# Fitting a nanobody to an RNA polymerase alpha domain protein

A glutamate sits in a loop near the start of the target chain, offering its charged side chain to hydrogen-bond donors. Beside it, helices present leucines and alanines among polar residues. The target is an RNA polymerase alpha subunit C-terminal domain-containing protein from Streptosporangiaceae, and the binder is a nanobody. Every structure and outcome here is a computed prediction, untested by experiment.

Target sequence: MSTLIRESAAVLVAQSGLPDDHPIKALPGLTWHATKPLEKANPPIIMVEDLAARTDDELLQIPQFGQRRLDMVKSALLAALTEIAEKREQEHT

Starting nanobody: QVQLVETGGGLVQPGGSLRLSCTASGFTFSKEIMTWYRQAPGKQRELVAVISPTGSYTNYTDSVRGRFTISRDNTKNMVYLQMNSLKPEDTAVYYCNVLFSDSWGQGTQVTVSS

A model of the two together, with the target as the first chain:
Amino acid sequence: MSTLIRESAAVLVAQSGLPDDHPIKALPGLTWHATKPLEKANPPIIMVEDLAARTDDELLQIPQFGQRRLDMVKSALLAALTEIAEKREQEHT
Amino acid sequence: QVQLVETGGGLVQPGGSLRLSCTASGFTFSKEIMTWYRQAPGKQRELVAVISPTGSYTNYTDSVRGRFTISRDNTKNMVYLQMNSLKPEDTAVYYCNVLFSDSWGQGTQVTVSS
Repeated sequence: MSTLIRESAAVLVAQSGLPDDHPIKALPGLTWHATKPLEKANPPIIMVEDLAARTDDELLQIPQFGQRRLDMVKSALLAALTEIAEKREQEHT
Repeated sequence: QVQLVETGGGLVQPGGSLRLSCTASGFTFSKEIMTWYRQAPGKQRELVAVISPTGSYTNYTDSVRGRFTISRDNTKNMVYLQMNSLKPEDTAVYYCNVLFSDSWGQGTQVTVSS
């Protein structure tokens, strides 16, 4: 059982190093089952900047988007920033 | 100005353990993702471990997973790296940092040798 990620999605996006328009569904390990409710929101939540515009409480009001799916998105954000940090140290100069 | 001081390195036999400490200042420590990196002679610096601001999420490079544990104490502005089952290939200078920061401390030397 995964430990609850207590950081807000907005904080994780802000610290991720991802471009604002990075698609949420392009995050590592995320399936369309986790992102489909976000895409159906009004307005749609498609890019990481759309997550950053919302509090966790606001995200949890989205139909079919509960704590489990929020944790999946947060885990994917953390995996993405770890990959960026690893690649950043592979400079050739 | 970000300042990082790493301590706790030393000489240890294979299979041994060390606990590294990092004291941080010059930023809002509790809001930052913290990391440990290491650099062996003649090699590129590599990420070792990552810890989220609350400590609720950690991640590790594959070579240390299951042997190293990153932790933090936000009341003391400290990050730790518990290193168990040490191997000669863990020999390196170890650095803590804020994720994506270019401000490095002096690091602490870890040497694993028979």

Numbering runs sequentially along each chain, without an antibody scheme. All changes are in the binder, and each variant is compared with the parent sequence, the best design so far.

At the start, the binder's CDR2 loop meets that glutamate, target E7. CDR1 touches target Q15, and CDR3 lies against the helix bearing target L81 and R88.

## Variant 1

Problem: What follows from I to V at position 33, S to T at position 52 and T to L at position 54?

Solution: The trio is predicted to improve binding and becomes the parent sequence. In CDR1, the smaller V33 keeps target Q15 but loses L81. In CDR2, T52 retains the hydrogen bond to target E7 and, with an extra methyl, reaches L78. L54 gives up a side-chain hydrogen bond to E7 but keeps the backbone bonds to R6 and E7. No single change can be credited.

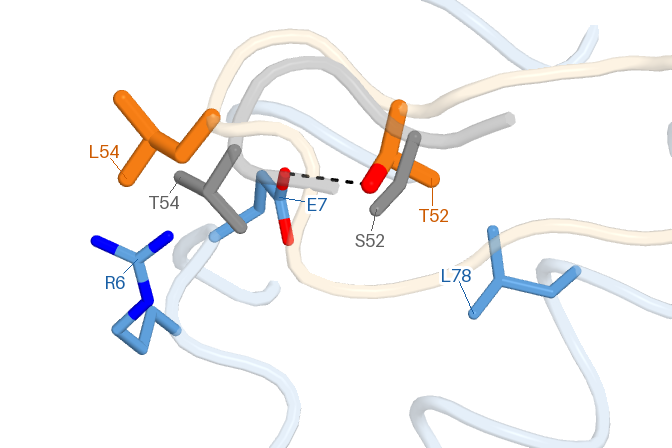
Positions 52 and 54 beside target R6, E7 and L78, with old side chains gray, new ones orange and target residues blue. These views use one predicted model apiece and draw its polar contacts as dashes; the discussion ignores those that don't recur across predictions.

## Variant 2

Problem: How does the binder take K to L at position 31, E to Q at position 32 and S to W at position 56?

Solution: It scores far below the parent sequence, with no reliable pose. Binder K31 bonds to target Q15 through its backbone, and E32 only grazes it. Binder S56 hydrogen-bonds to target E7 and the R6 backbone, so tryptophan may crowd that loop.

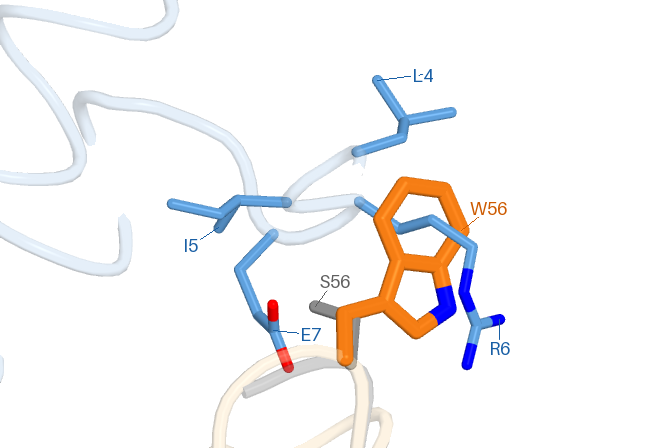
S to W at position 56, near target I5, R6 and E7.

## Variant 3

Problem: What about S to A at position 56 alone?

Solution: This is expected to help, and A56 is carried forward. Alanine gives up both hydrogen bonds and the touch on target I5, keeping only R6. Elsewhere some contacts go, but binder L47, V50 and T52 gain packing on target T82, L78 and L12, respectively. Removing the hydroxyl may let the binder settle against the helices.

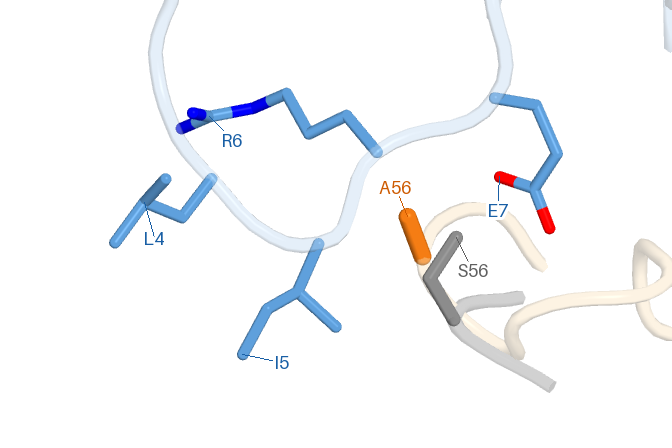
S to A at position 56, beside target I5, R6 and E7.

## Variant 4

Problem: Suppose we return T to S at position 52?

Solution: Predicted binding is greatly impaired. Threonine bonds to target E7 and packs on L12 and L78, whereas serine ends up bonding to E86, elsewhere on the site. The methyl may help position CDR2 in this sequence context.

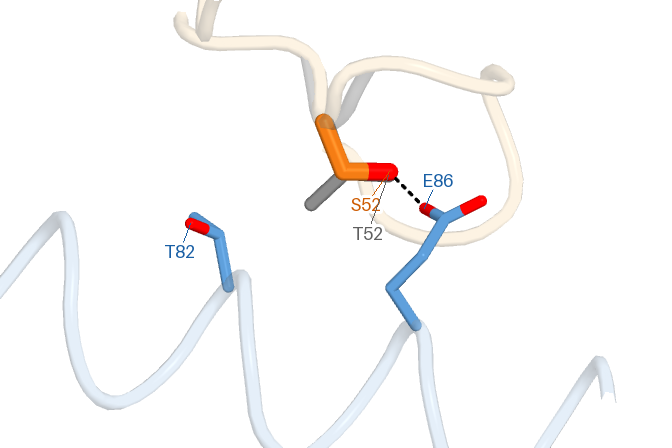
T to S at position 52, with target T82 and E86.

## Variant 5

Problem: Within CDR2, what do L to K at position 54, Y to N at position 57 and T to W at position 58 do?

Solution: They are expected to hurt badly, and the model cannot place the binder with confidence. Binder L54 rests on target E7, and T58 skims L78. Y57 spans target R6, L12, D71 and K74 and hydrogen-bonds to D71, a reach that asparagine probably cannot match.

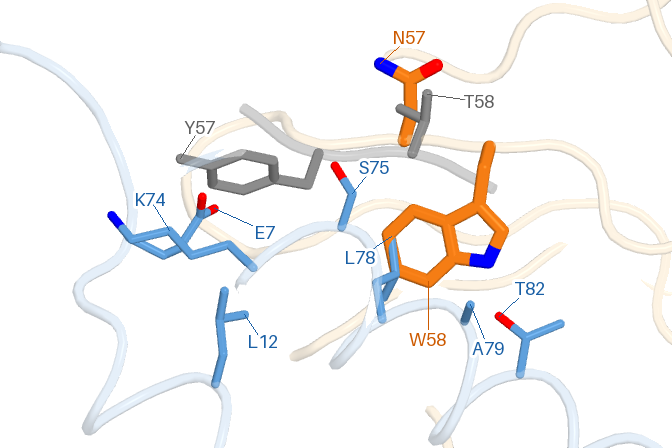
The changes at positions 57 and 58, near target E7, L12, K74 and L78.

## Variant 6

Problem: Consider A to L at position 56, Y to T at position 57 and L to V at position 99: what happens?

Solution: The variant scores far lower, and its docking is uncertain. It adds bulk beside target R6, removes the tyrosine ring and shortens the CDR3 side chain touching target L81. Any of these could be responsible.

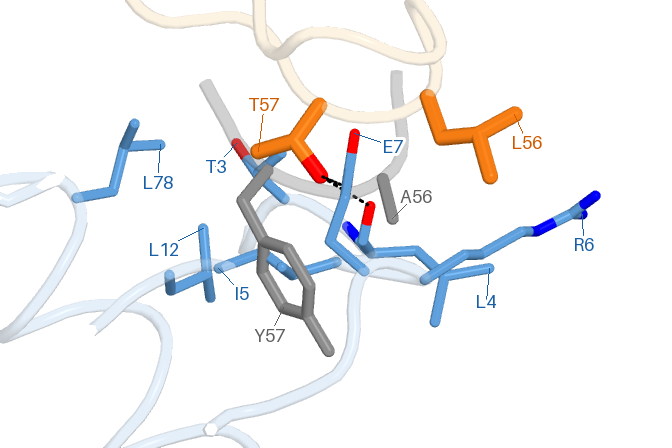
The changes at positions 56 and 57, near target R6, E7 and L12.

## Variant 7

Problem: Does K to S at position 31 make a difference?

Solution: It is predicted to impair binding severely. The backbone hydrogen bond to target Q15 survives, so the local contact does not explain this. Farther off, binder P53 loses packing on target Q15, and Y57 on R6 and D71.

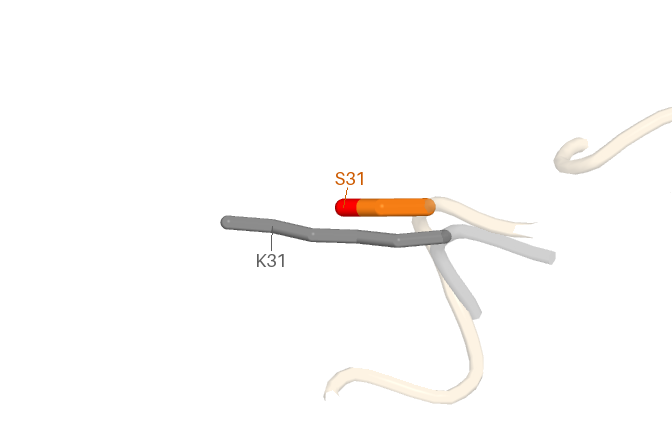
K to S at position 31, with no target residue close enough to draw.

## Variant 8

Problem: Where do P to Y at position 53, T to S at position 58 and F to H at position 100 lead?

Solution: They score far below the parent sequence, without a dependable pose. Binder P53 touches target E7 and Q15 and may stiffen CDR2, while T58 makes little contact. F100 covers target I84, A85 and R88, a largely nonpolar patch that may suit histidine less.

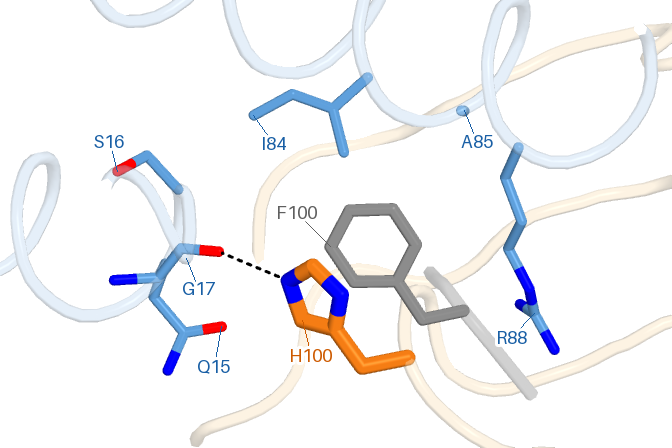
F to H at position 100, near target I84, A85 and R88.

## Variant 9

Problem: What is the effect of L to Y at position 99?

Solution: It is expected to hurt greatly, and no convincing complex emerges. Binder L99 meets target L81, leucine against leucine. A longer, rigid ring with a polar tip probably fits that spot poorly.

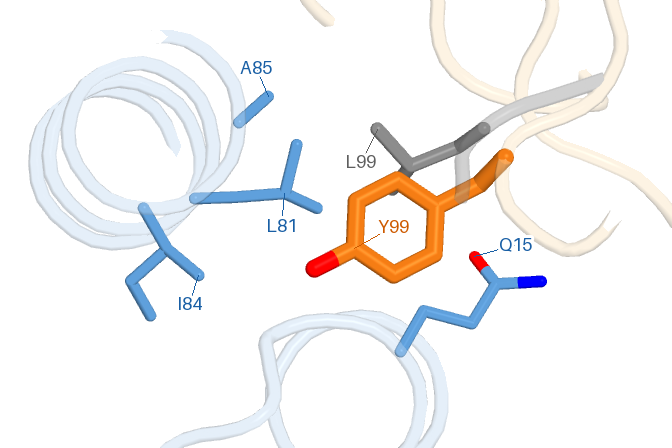
L to Y at position 99, near target Q15, L81, I84 and A85.

## Variant 10

Problem: How do V to T at position 33, Y to L at position 57 and F to L at position 100 fare?

Solution: Together they are predicted to impair binding sharply. T33 does gain hydrogen bonds to target Q15. However, L57 loses target R6, L12 and D71, lying instead on I5, K74 and L78. L100 keeps its backbone bond to target R88 but no longer packs on it. The lost aromatic coverage may outweigh the new bonds.

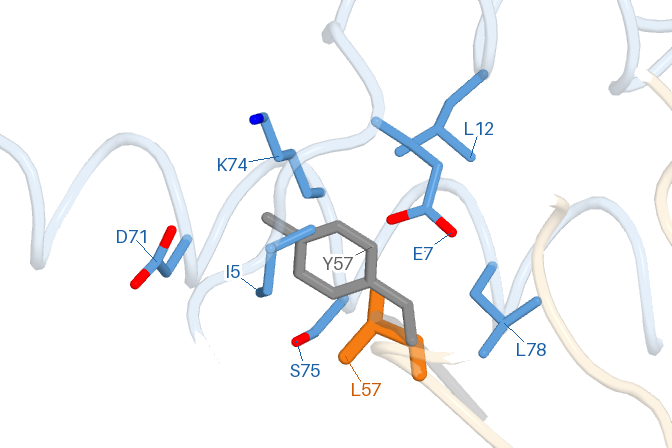
Y to L at position 57, among target I5, D71, K74 and L78.

## Variant 11

Problem: What comes of T to H at position 52?

Solution: Histidine scores far below threonine and leaves the pose unresolved. Its ring may be too large for the space that threonine occupies between target E7, L12 and L78.

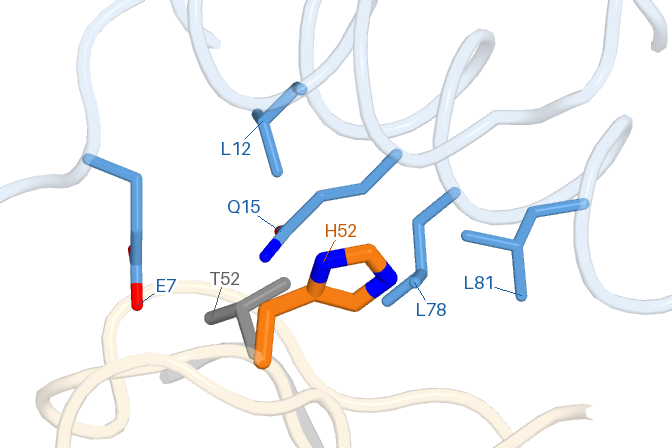
T to H at position 52, near target E7, L12 and L78.

## Variant 12

Problem: What if we combine T to S at position 52, A to T at position 56 and T to R at position 58?

Solution: The set is expected to hurt considerably, with no trustworthy placement. It removes the methyl at 52, puts a branched side chain beside target R6 and adds a charge near target L78. Their effects cannot be separated.

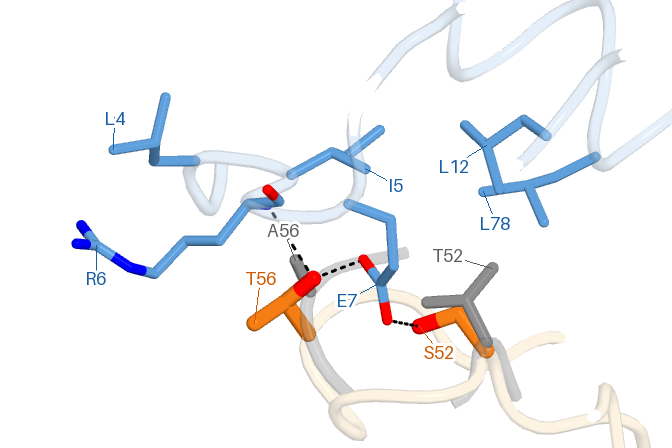
The changes at positions 52 and 56, near target R6, E7, L12 and L78.

## Variant 13

Problem: And K to S at position 31, T to S at position 52 and N to Q at position 59?

Solution: This variant scores above the parent sequence and replaces it. S31 keeps the backbone bond to target Q15, and S52 holds E7 while losing L12 and L78. In CDR2, N59 touched target L78 and T82 and bonded to T82. The longer Q59 bonds to the S75 backbone instead and adds packing on A79.

Each serine alone scored far lower, so glutamine plausibly compensates, though it is never tested by itself. A change's value depends on its company.

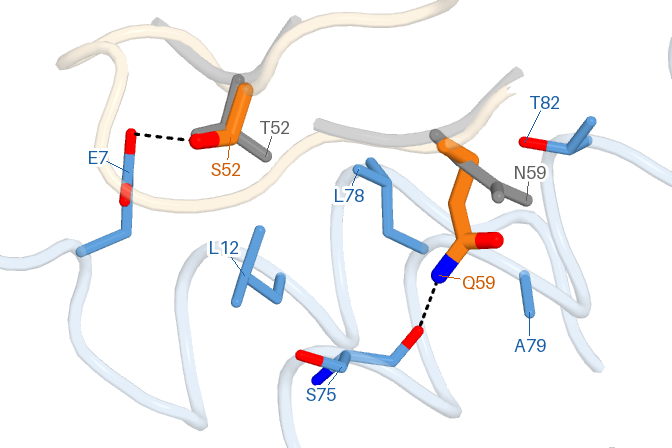
The changes at positions 52 and 59, with target E7, S75, L78, A79 and T82.

## Variant 14

Problem: What does Y to W at position 57 bring?

Solution: It is predicted to impair binding heavily. Y57 now touches target R6, E7 and L12 and hydrogen-bonds to both D71 and K74. Tryptophan lands on L81, T82 and A85 as the pose shifts, and binder S31 and V33 lose target Q15. Aromatic character alone seems insufficient.

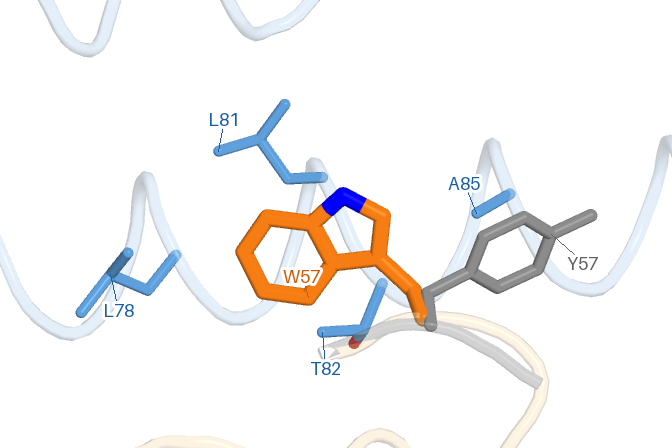
Y to W at position 57, with target L81, T82 and A85.

## Variant 15

Problem: How about V to P at position 33, S to R at position 52 and Y to F at position 57?

Solution: These score far lower, and the binder finds no assured position. Proline may distort the backbone near target Q15 and L81. Arginine could pair with target E7 but may lack room, and phenylalanine has no hydroxyl for D71 and K74.

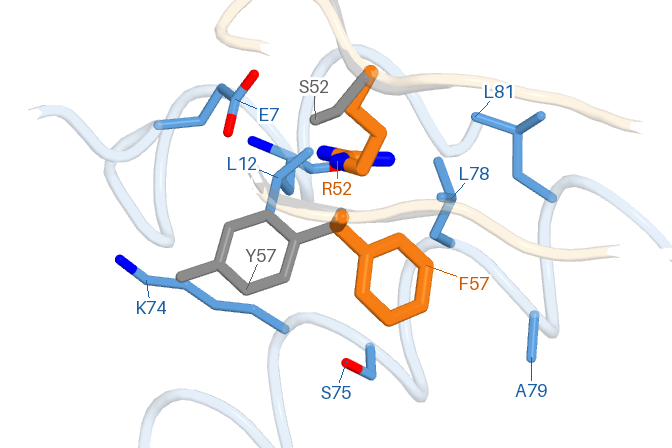
The changes at positions 52 and 57, near target E7, L12 and K74.

## Variant 16

Problem: What results from V to L at position 50, T to A at position 58 and L to M at position 99?

Solution: They are expected to hurt a great deal, leaving the pose in doubt. T58 is peripheral, but binder V50 lies on target L78 and T82, and L99 on L81. Both replacements there stay hydrophobic, so shape may be what matters.

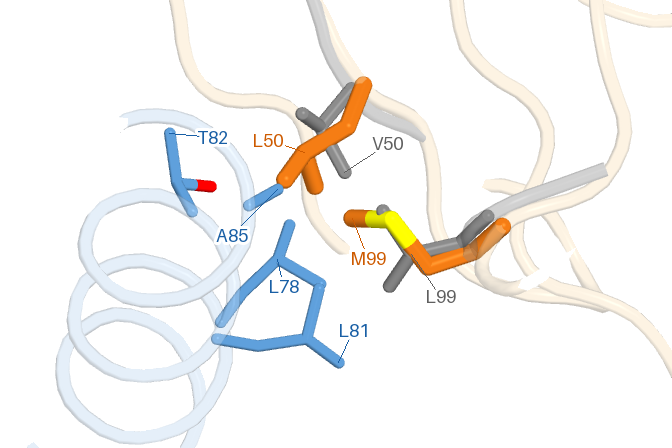
The changes at positions 50 and 99, near target L78, L81 and T82.

## Variant 17

Problem: What do we get from S to Y at position 31, P to N at position 53 and Y to D at position 57?

Solution: Predicted binding is much impaired, and no firm pose appears. The changes add bulk near target Q15, remove the proline against E7 and put a negative charge near the acidic E7 and D71, which may repel it.

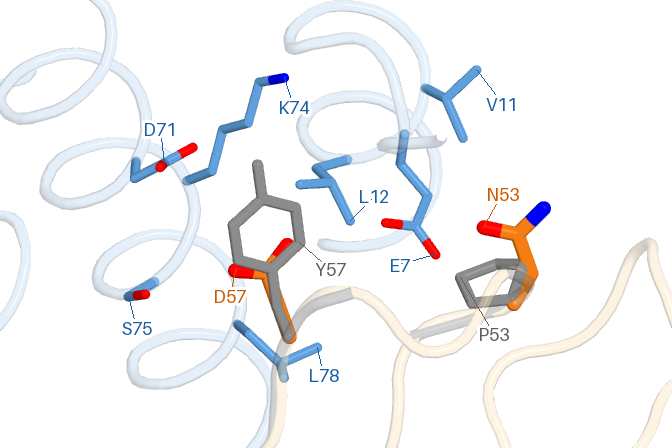
The changes at positions 53 and 57, near target E7, D71 and K74.

## Variant 18

Problem: In CDR3, what does D to W at position 102 do?

Solution: It scores below the parent sequence. Aspartate forms a salt bridge with target R88, while tryptophan makes no stable contact and the binder adopts another pose. The charge pair probably helps hold this end of the interface.

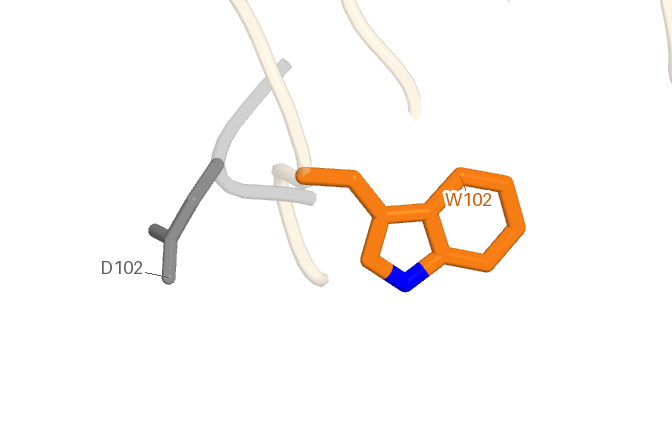
D to W at position 102, with no target residue close enough to draw.

## What the target wants

The best design is variant 13, which scores far above the start and has a confidently predicted interface. It carries S31, V33, L54, A56 and Q59, with position 52 back at serine.

Final nanobody: QVQLVETGGGLVQPGGSLRLSCTASGFTFSSEVMTWYRQAPGKQRELVAVISPLGAYTQYTDSVRGRFTISRDNTKNMVYLQMNSLKPEDTAVYYCNVLFSDSWGQGTQVTVSS

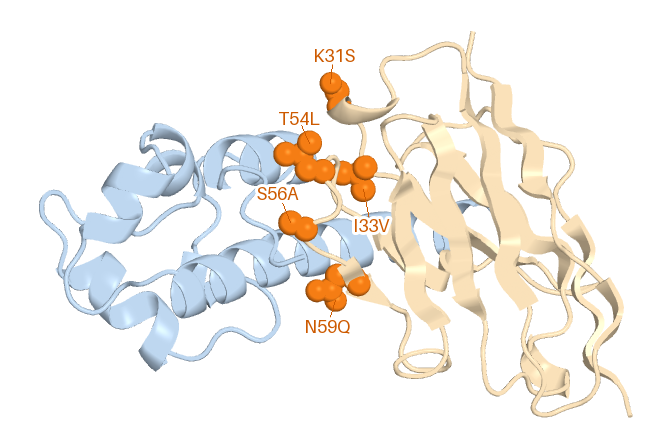
The final complex, with the target pale blue, the binder pale orange and side chains that differ from the start as orange spheres.

The predictions favor a CDR2 that holds target E7 through a small hydroxyl side chain at 52 and the backbone at 54 and 55, with alanine at 56 beside target R6. They favor tyrosine at 57, whose ring reaches target L12 and whose hydroxyl suits D71 and K74. Every variant replacing it scores far lower, though only tryptophan is tried alone.

Along the helices, the favored design has compact hydrophobic residues at 33, 50 and 99 against target L78 and L81, and glutamine at 59 reaching the S75 backbone. Phenylalanine at 100 covers target I84 and A85, and aspartate at 102 pairs with R88. Framework Y37, Q44 and R45 meet the helix end at target E89 and Q90.

The predictions argue against rings at 52, 99 and 102, and less certainly against bulk at 56. They also caution against introducing either serine, at 31 or 52, without its companion changes.